The surface this binder covers is a long stretch of helices on a phage capsid protein from Lactobacillus. Leucines and other nonpolar side chains lie along it, mixed with glutamines, asparagines and charged residues. The binder is a 63-residue minibinder with two helices and an arginine-rich tail.

Target sequence: MDRDFLKKLGLTDEIADKVMDQHDKDVQQLKDNNAELQSTNDSLNEQITSNAKQLKDLKKVAGDNEELQAKLDKAMSDSQEREKKLKDQIATQRKNFAVGNALRDAGAKNSKAVEALLDLDKVSLDDNGQLIGISDQIDNIKKSDSYLFNSESKPNVEFGAKGNPSNTDNKGEKSIVDIIQANMEKGK

Starting binder: MEDLIEAQIELLEEMLKSGDVSPRFREAAQQLLQQLQQMQQLLGAMQRMMRRQRARRRRRRRR

Co-folded model of the target and the binder:
Amino acid sequence: MDRDFLKKLGLTDEIADKVMDQHDKDVQQLKDNNAELQSTNDSLNEQITSNAKQLKDLKKVAGDNEELQAKLDKAMSDSQEREKKLKDQIATQRKNFAVGNALRDAGAKNSKAVEALLDLDKVSLDDNGQLIGISDQIDNIKKSDSYLFNSESKPNVEFGAKGNPSNTDNKGEKSIVDIIQANMEKGK
Amino acid sequence: MEDLIEAQIELLEEMLKSGDVSPRFREAAQQLLQQLQQMQQLLGAMQRMMRRQRARRRRRRRR
Repeated sequence: MDRDFLKKLGLTDEIADKVMDQHDKDVQQLKDNNAELQSTNDSLNEQITSNAKQLKDLKKVAGDNEELQAKLDKAMSDSQEREKKLKDQIATQRKNFAVGNALRDAGAKNSKAVEALLDLDKVSLDDNGQLIGISDQIDNIKKSDSYLFNSESKPNVEFGAKGNPSNTDNKGEKSIVDIIQANMEKGK
Repeated sequence: MEDLIEAQIELLEEMLKSGDVSPRFREAAQQLLQQLQQMQQLLGAMQRMMRRQRARRRRRRRR
């Protein structure tokens, strides 16, 4: 969404400024929330690892006390189960966030709507934080459900060559923005 | 997962209440209890942040 698009819809400069100010606040809040989530996830991972080590150390300090040893063995088993569950949840959070970013970068108007069309089982997040298996799926969804994407979300439209008026660059890839623009030109 | 943290807290408190643990064990167990309480706070904060992101779209209180 940008100011020029709002002005094409007939909004005054003052109203367009207010919409863009609210949009910038919303984007900044999302960035801040994600950074806090990642920091919280990192802290939780560190504490889970430390928890497991501290249980082992406590077991050594318990010595020959069989009652404490049995209770600590159970606590260690529970800690391992908790570690697996939390690590799976953190990995899912990180993947979902990366998918949402990739969909917004690709121009999705509603990241959740496009995400529902993805096969997330075929998408993975590698150790460097890069998504694998998503680009072909996004390209296919752009072909089948182009109305879910903005054509103007690409800053380098000149390379997309989709700035061509006929626009279809080929084979019916169109965004809802392209369709709206074509209709407005016809109506004027 | 909150249940597992709570169960571990209760277990450690029960061990400390028995009164037959060494001072070194007591100190180590108390440090672990403090860490578990901090983990509960971080997990709660994480769950609240996740609900806020979902609520931007649908305004839901999740179970």

Every structure and outcome here comes from computational prediction, and none has been checked by experiment. Edit positions always belong to the binder, while names such as L58 belong to the target unless I say otherwise.

At the start, the binder's first helix lies along L68, K71, A75 and R82. Its second helix runs from V61 past L58 and Q47 to L37.

## Mutant 1: position 46

We begin with M to N at position 46, which scores about level with the starting design. The methionine, in the second helix, rests against Q93. The shorter, polar asparagine only grazes L37 and T40. Elsewhere, the binder's Q35 gains a hydrogen bond to Q54 and loses one to the backbone of N51. The methionine seems to contribute little, but the swap brings no advantage, so we keep the starting design.

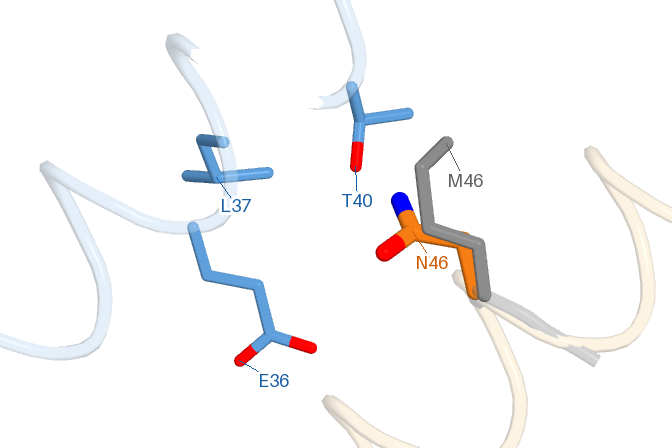
M to N at position 46 near target E36, L37 and T40, with the old binder laid onto the new pose; in the close-ups the old side chain is gray, the new one orange and target residues blue. These views use one predicted model apiece and draw its polar contacts as dashes; a bond that most other predictions lack is treated as absent in the text.

## Mutant 2: position 22

Changing S to I at position 22 is predicted to destabilize the complex. The serine sits in the loop between the binder's helices and only brushes V61. With isoleucine, the model cannot place the binder reliably, so there are no new contacts to read. A small polar residue may suit this turn better than a bulky nonpolar one.

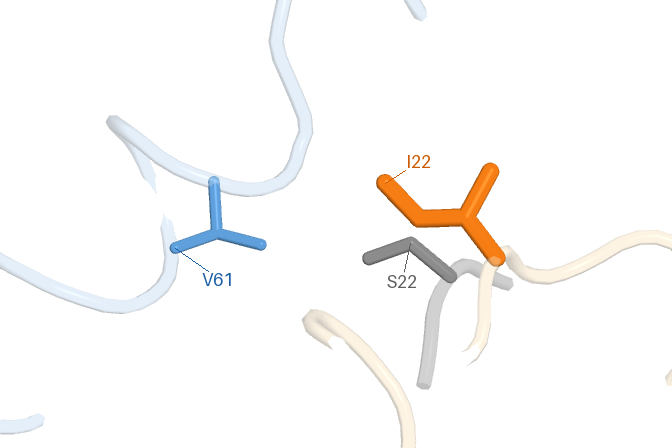
S to I at position 22, beside target V61.

## Mutant 3: position 1

M to F at position 1 comes out behind in the prediction. The methionine at the binder's tip lies just within reach of R82 and Q89. Phenylalanine replaces a flexible chain with a rigid ring, and the binding pose becomes uncertain. Such light starting contacts do not explain the drop.

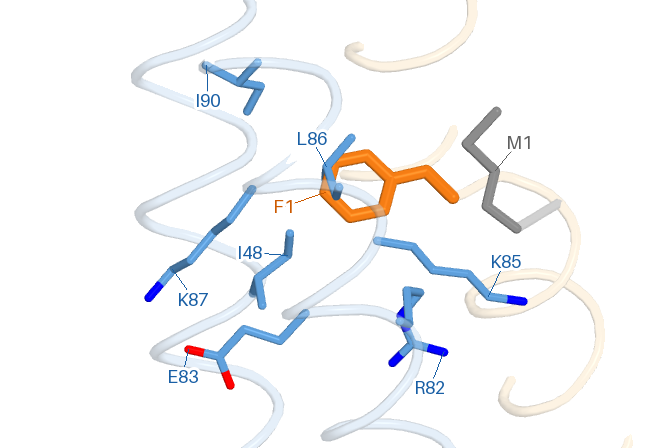
M to F at position 1, laid onto the earlier design's pose, with target residues including R82, K85 and L86.

## Mutant 4: positions 1, 24 and 42

Here we have M to N at position 1, R to Q at position 24 and L to S at position 42, and the mutant scores below the starting design. Beyond the light contacts at the tip, the arginine lies against V61, and the leucine against T40, S43 and L44. No dependable pose emerges after the edits. Losing the leucine's nonpolar surface is a plausible cost, but we cannot separate it from the other changes.

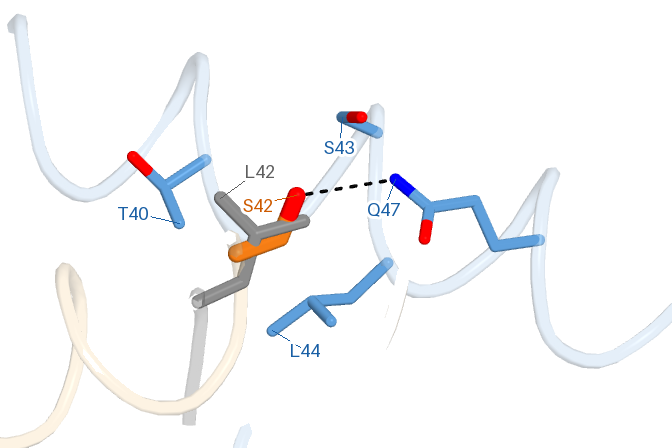
L to S at position 42, with target T40, S43, L44 and Q47.

## Mutant 5: position 35

Q to S at position 35 is predicted to stabilize the complex. The glutamine, midway along the second helix, lies against Q47, S50 and N51, with hydrogen bonds to S50 and the backbone of N51. Serine instead hydrogen-bonds to Q47 and N51, and there is a backbone bond with Q47 as well. The binder's Q8 gives up its bond to N51.

A short hydroxyl side chain probably lets the helices sit closely while still satisfying this polar patch. This becomes the best design so far.

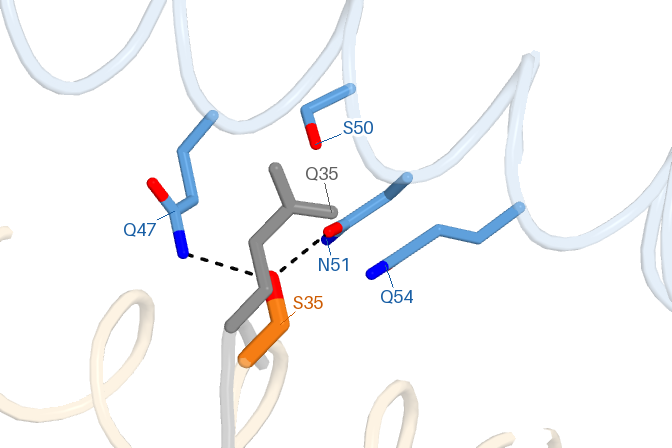
Q to S at position 35, with target Q47, S50, N51 and Q54.

## Mutant 6: position 1

With M to L at position 1, the mutant scores below the best design so far. In the serine-bearing design, the methionine nestles against R82 and L86. Leucine is similarly nonpolar, yet it leaves the binder's placement unresolved. Hydrophobicity alone seems insufficient here, and methionine's unbranched, flexible shape may matter.

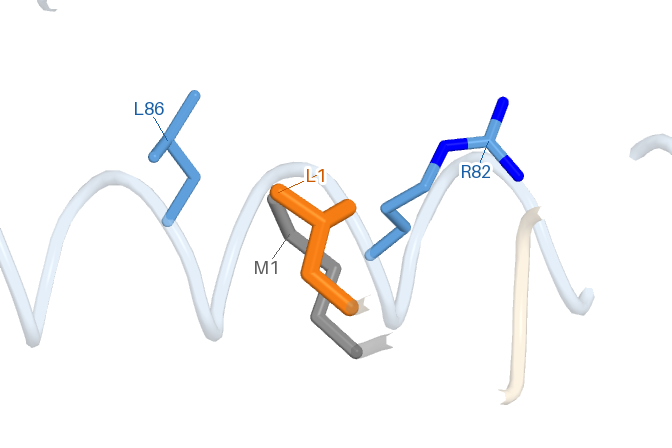
M to L at position 1, laid onto the earlier design's pose, with target R82 and L86.

## Mutant 7: positions 1, 29 and 49

M to W at position 1, A to F at position 29 and M to A at position 49 together come out far behind in the prediction. Beforehand, position 1 meets R82 and L86, position 29 meets L58, and position 49 covers E36, L37 and T40. The mutant has no trustworthy pose. The rings could crowd their neighbours and the alanine could leave a gap, but no single edit can be blamed.

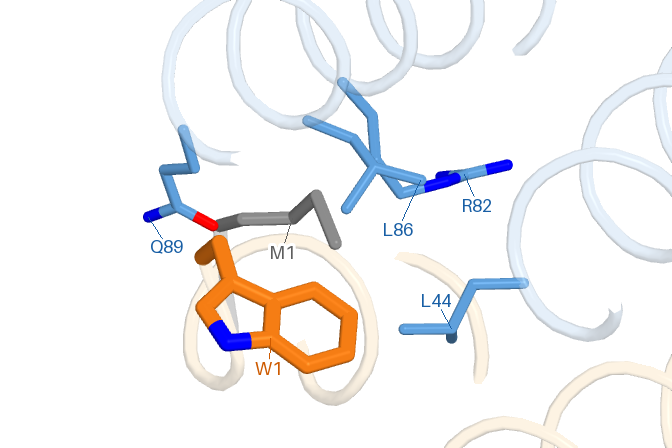
M to W at position 1, laid onto the earlier design's pose, with target L44, R82, L86 and Q89.

## Mutant 8: position 46

M to R at position 46 scores far above the best design so far. The methionine at this stage simply leans on L37. Arginine lays its chain against L44 and hydrogen-bonds to N41 and Q93, tying together target residues that are distant in sequence. Its long stem and polar tip appear well matched to a site that offers both a leucine and amide groups.

The binder's first helix also adjusts: its D3 gains a salt bridge to R82, while its Q8 loses a hydrogen bond there. We carry the arginine forward with the serine at position 35.

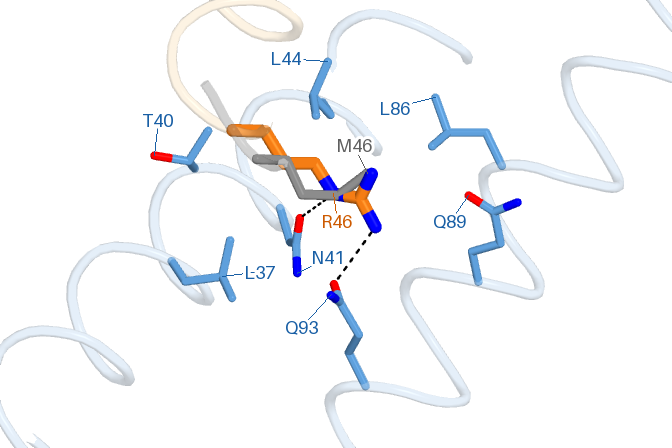
M to R at position 46, with target residues including L37, N41, L44 and Q93.

## Mutant 9: position 1

For M to Y at position 1, the prediction is a less stable complex. Tyrosine touches R82, E83 and L86, just as methionine does, and the binder's L42 even adds contact with Q47. The contacts do not account for the loss. Keeping the same neighbours evidently does not guarantee an equally good fit.

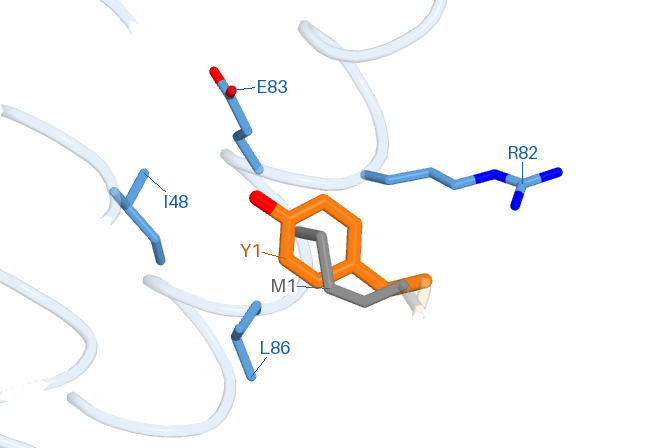
M to Y at position 1, with target I48, R82, E83 and L86.

## Mutant 10: positions 15, 25 and 50

Combining M to W at position 15, F to L at position 25 and M to S at position 50 is predicted to destabilize the complex severely. The binder's M15 and F25 share a largely nonpolar patch: the first touches L68, K71 and L72, and the second L58, V61, A62, L68 and L72. Position 50 rests on L37.

After the edits, the model finds no convincing arrangement. Enlarging one residue on that patch while shrinking the other may spoil the fit, although the serine could contribute too.

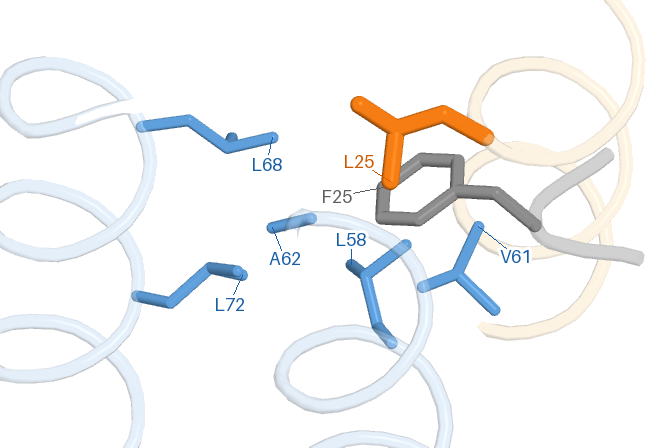
F to L at position 25, with target L58, V61, A62, L68 and L72.

## Mutant 11: positions 3, 21 and 43

The mutant with D to N at position 3, V to A at position 21 and L to N at position 43 falls behind in the prediction. Neutralizing the aspartate removes its salt bridge to R82. Position 21 only skims L68 with either residue. Position 43 still meets L44, but now presents a polar amide to a leucine. The lost charge pair or that mismatch could each be responsible.

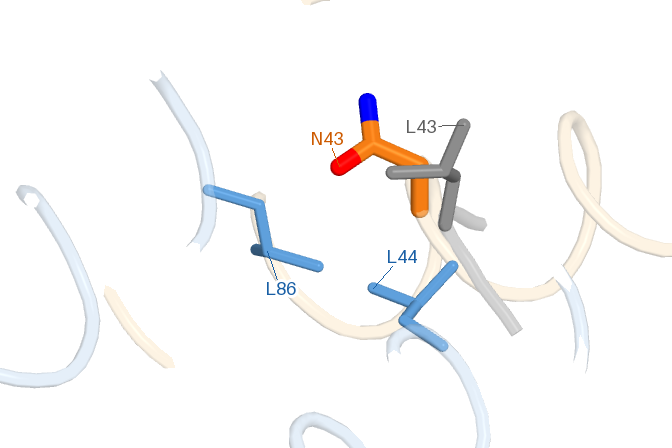
L to N at position 43, with target L44 and L86.

## Mutant 12: position 46

R to N at position 46 scores far below the best design so far. Asparagine keeps a hydrogen bond to Q93 and touches T40, but loses arginine's bond to N41 and its contact with L44. A new salt bridge from the binder's R60 to D26 does not make up the difference.

Taken with the first mutant, this suggests that position 46 needs both reach and a polar tip. Methionine offers length and asparagine offers polarity, while arginine has both.

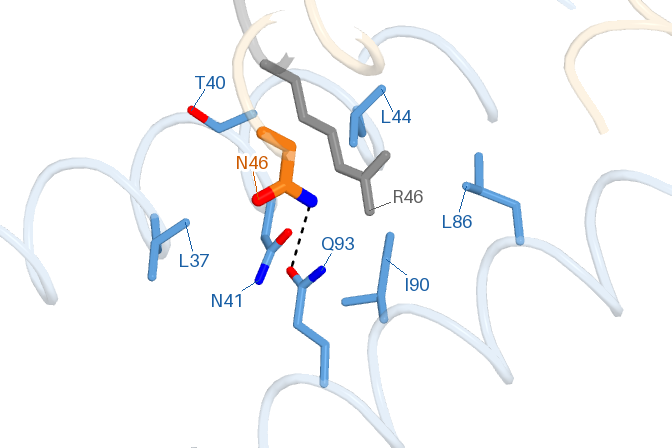
R to N at position 46, with target residues including T40, N41, L44 and Q93.

## Mutant 13: position 43

Next is L to F at position 43, which is predicted to destabilize the complex. The ring keeps leucine's contact with L44 and also reaches L86. At the other end of the site, however, the binder's L4 loses D78 and its D3 loses the salt bridge to R82. The extra bulk may shift how the binder sits, so more local contact need not mean a better interface.

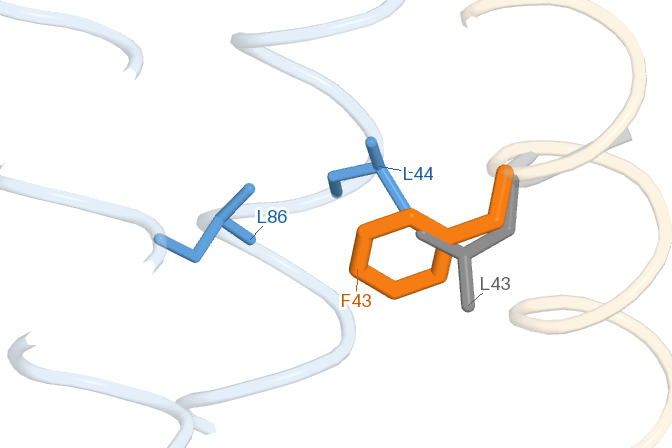
L to F at position 43, with target L44 and L86.

## Mutant 14: positions 11, 32 and 38

L to M at position 11, L to S at position 32 and Q to R at position 38 jointly score below the best design so far. Position 11 keeps K71 and adds A75, and position 38 makes fuller contact with Q47. At position 32, leucine's spread across N51, Q54 and L55 gives way to a hydrogen bond with N51. Uncovering L55 is a reasonable suspect, though that edit is not tested alone.

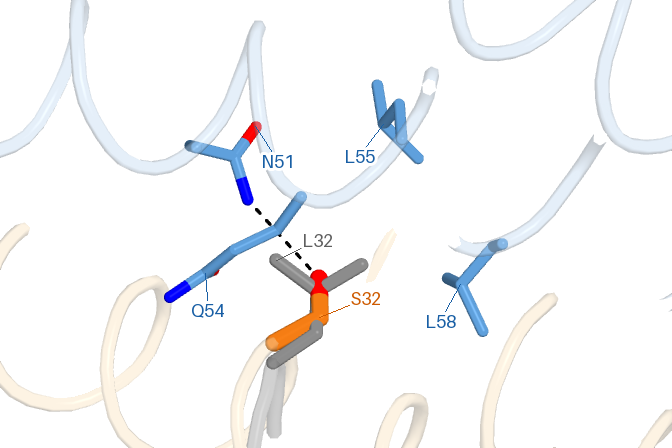
L to S at position 32, with target N51, Q54, L55 and L58.

## Mutant 15: position 22

In the prediction, S to F at position 22 comes out behind. Phenylalanine settles against V61, which serine hardly reaches, while the binder's M1 loses E83 and its D3 loses R82. Isoleucine also scores lower here, so the likely preference is for a small polar residue. Serine may help shape the turn into the second helix.

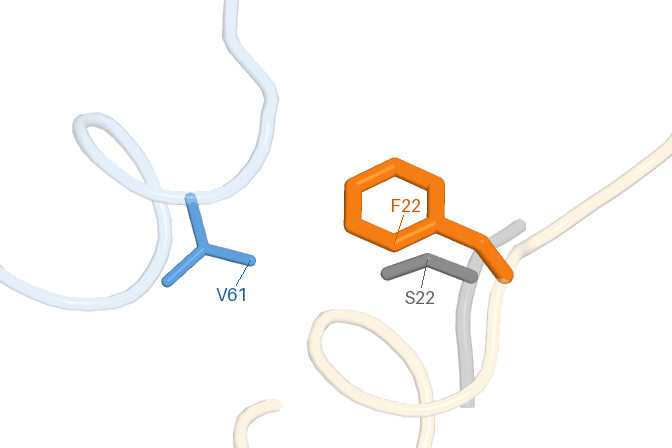
S to F at position 22, beside target V61.

## Mutant 16: position 62

R to H at position 62 leaves the prediction essentially unchanged. This position is near the end of the binder's tail, and neither side chain makes lasting contact with the target, which probably explains the indifference. The arginine stays.

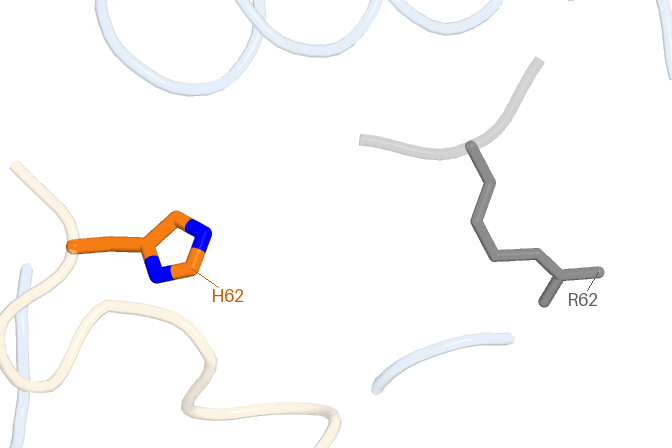
R to H at position 62, with the old binder laid onto the new pose and no target residue close enough to draw.

## Mutant 17: positions 5, 39 and 49

I to V at position 5, M to E at position 39 and M to L at position 49 together come out ahead in the prediction. Valine touches R82, where isoleucine has no steady contact. At position 39, methionine lies against Q47 and I48, whereas glutamate keeps I48, hydrogen-bonds to N51 and forms a salt bridge with R82. Leucine at position 49 covers E36, L37 and T40, as methionine does.

The binder's D3 loses its bridge to R82, so that charge now has a partner on the second helix. The glutamate is an appealing explanation, but the gain belongs to the three edits as a group, and all are kept.

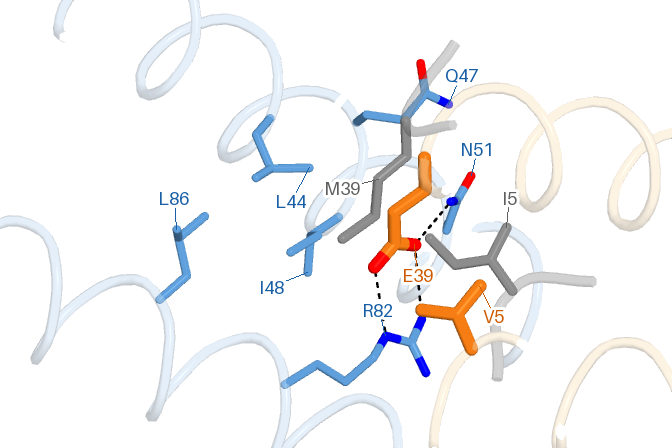
M to E at position 39 and I to V at position 5, with target residues including I48, N51 and R82.

## What this target wants

That mutant is the best design overall. It scores far above the start, with a confidently predicted interface, and carries the binder residues V5, S35, E39, R46 and L49.

Final binder: MEDLVEAQIELLEEMLKSGDVSPRFREAAQQLLQSLQQEQQLLGARQRLMRRQRARRRRRRRR

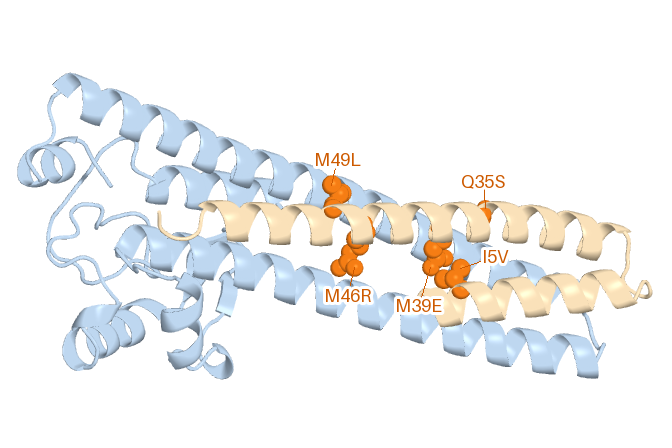
The whole final complex, with the target pale blue, the binder pale orange and the side chains that differ from the start as orange spheres.

The predictions most clearly favor a long side chain with a hydrogen-bonding tip at position 46. In the final model, this arginine bonds to N41, Q89 and Q93 and lies against L86. They also favor a small hydroxyl at position 35, facing Q47, N51 and Q54. An acid at position 39 complements R82, though its support comes from a combined mutant.

Around these polar contacts, the favored design keeps nonpolar side chains: the binder's M15 and F25 on the patch around L68 and L72, its L32 on L55, its L42 and L43 on L44, and its L49 on L37. Most of these are tested only in combination, so their individual importance is less certain.

The predictions argue against shortening position 46, putting bulky nonpolar residues at position 22, enlarging position 43 to a ring, or replacing the methionine at position 1 with any residue tried. Position 62 appears to offer little either way. In these models, the target rewards side chains whose length and polarity match their site, and added bulk alone does not help.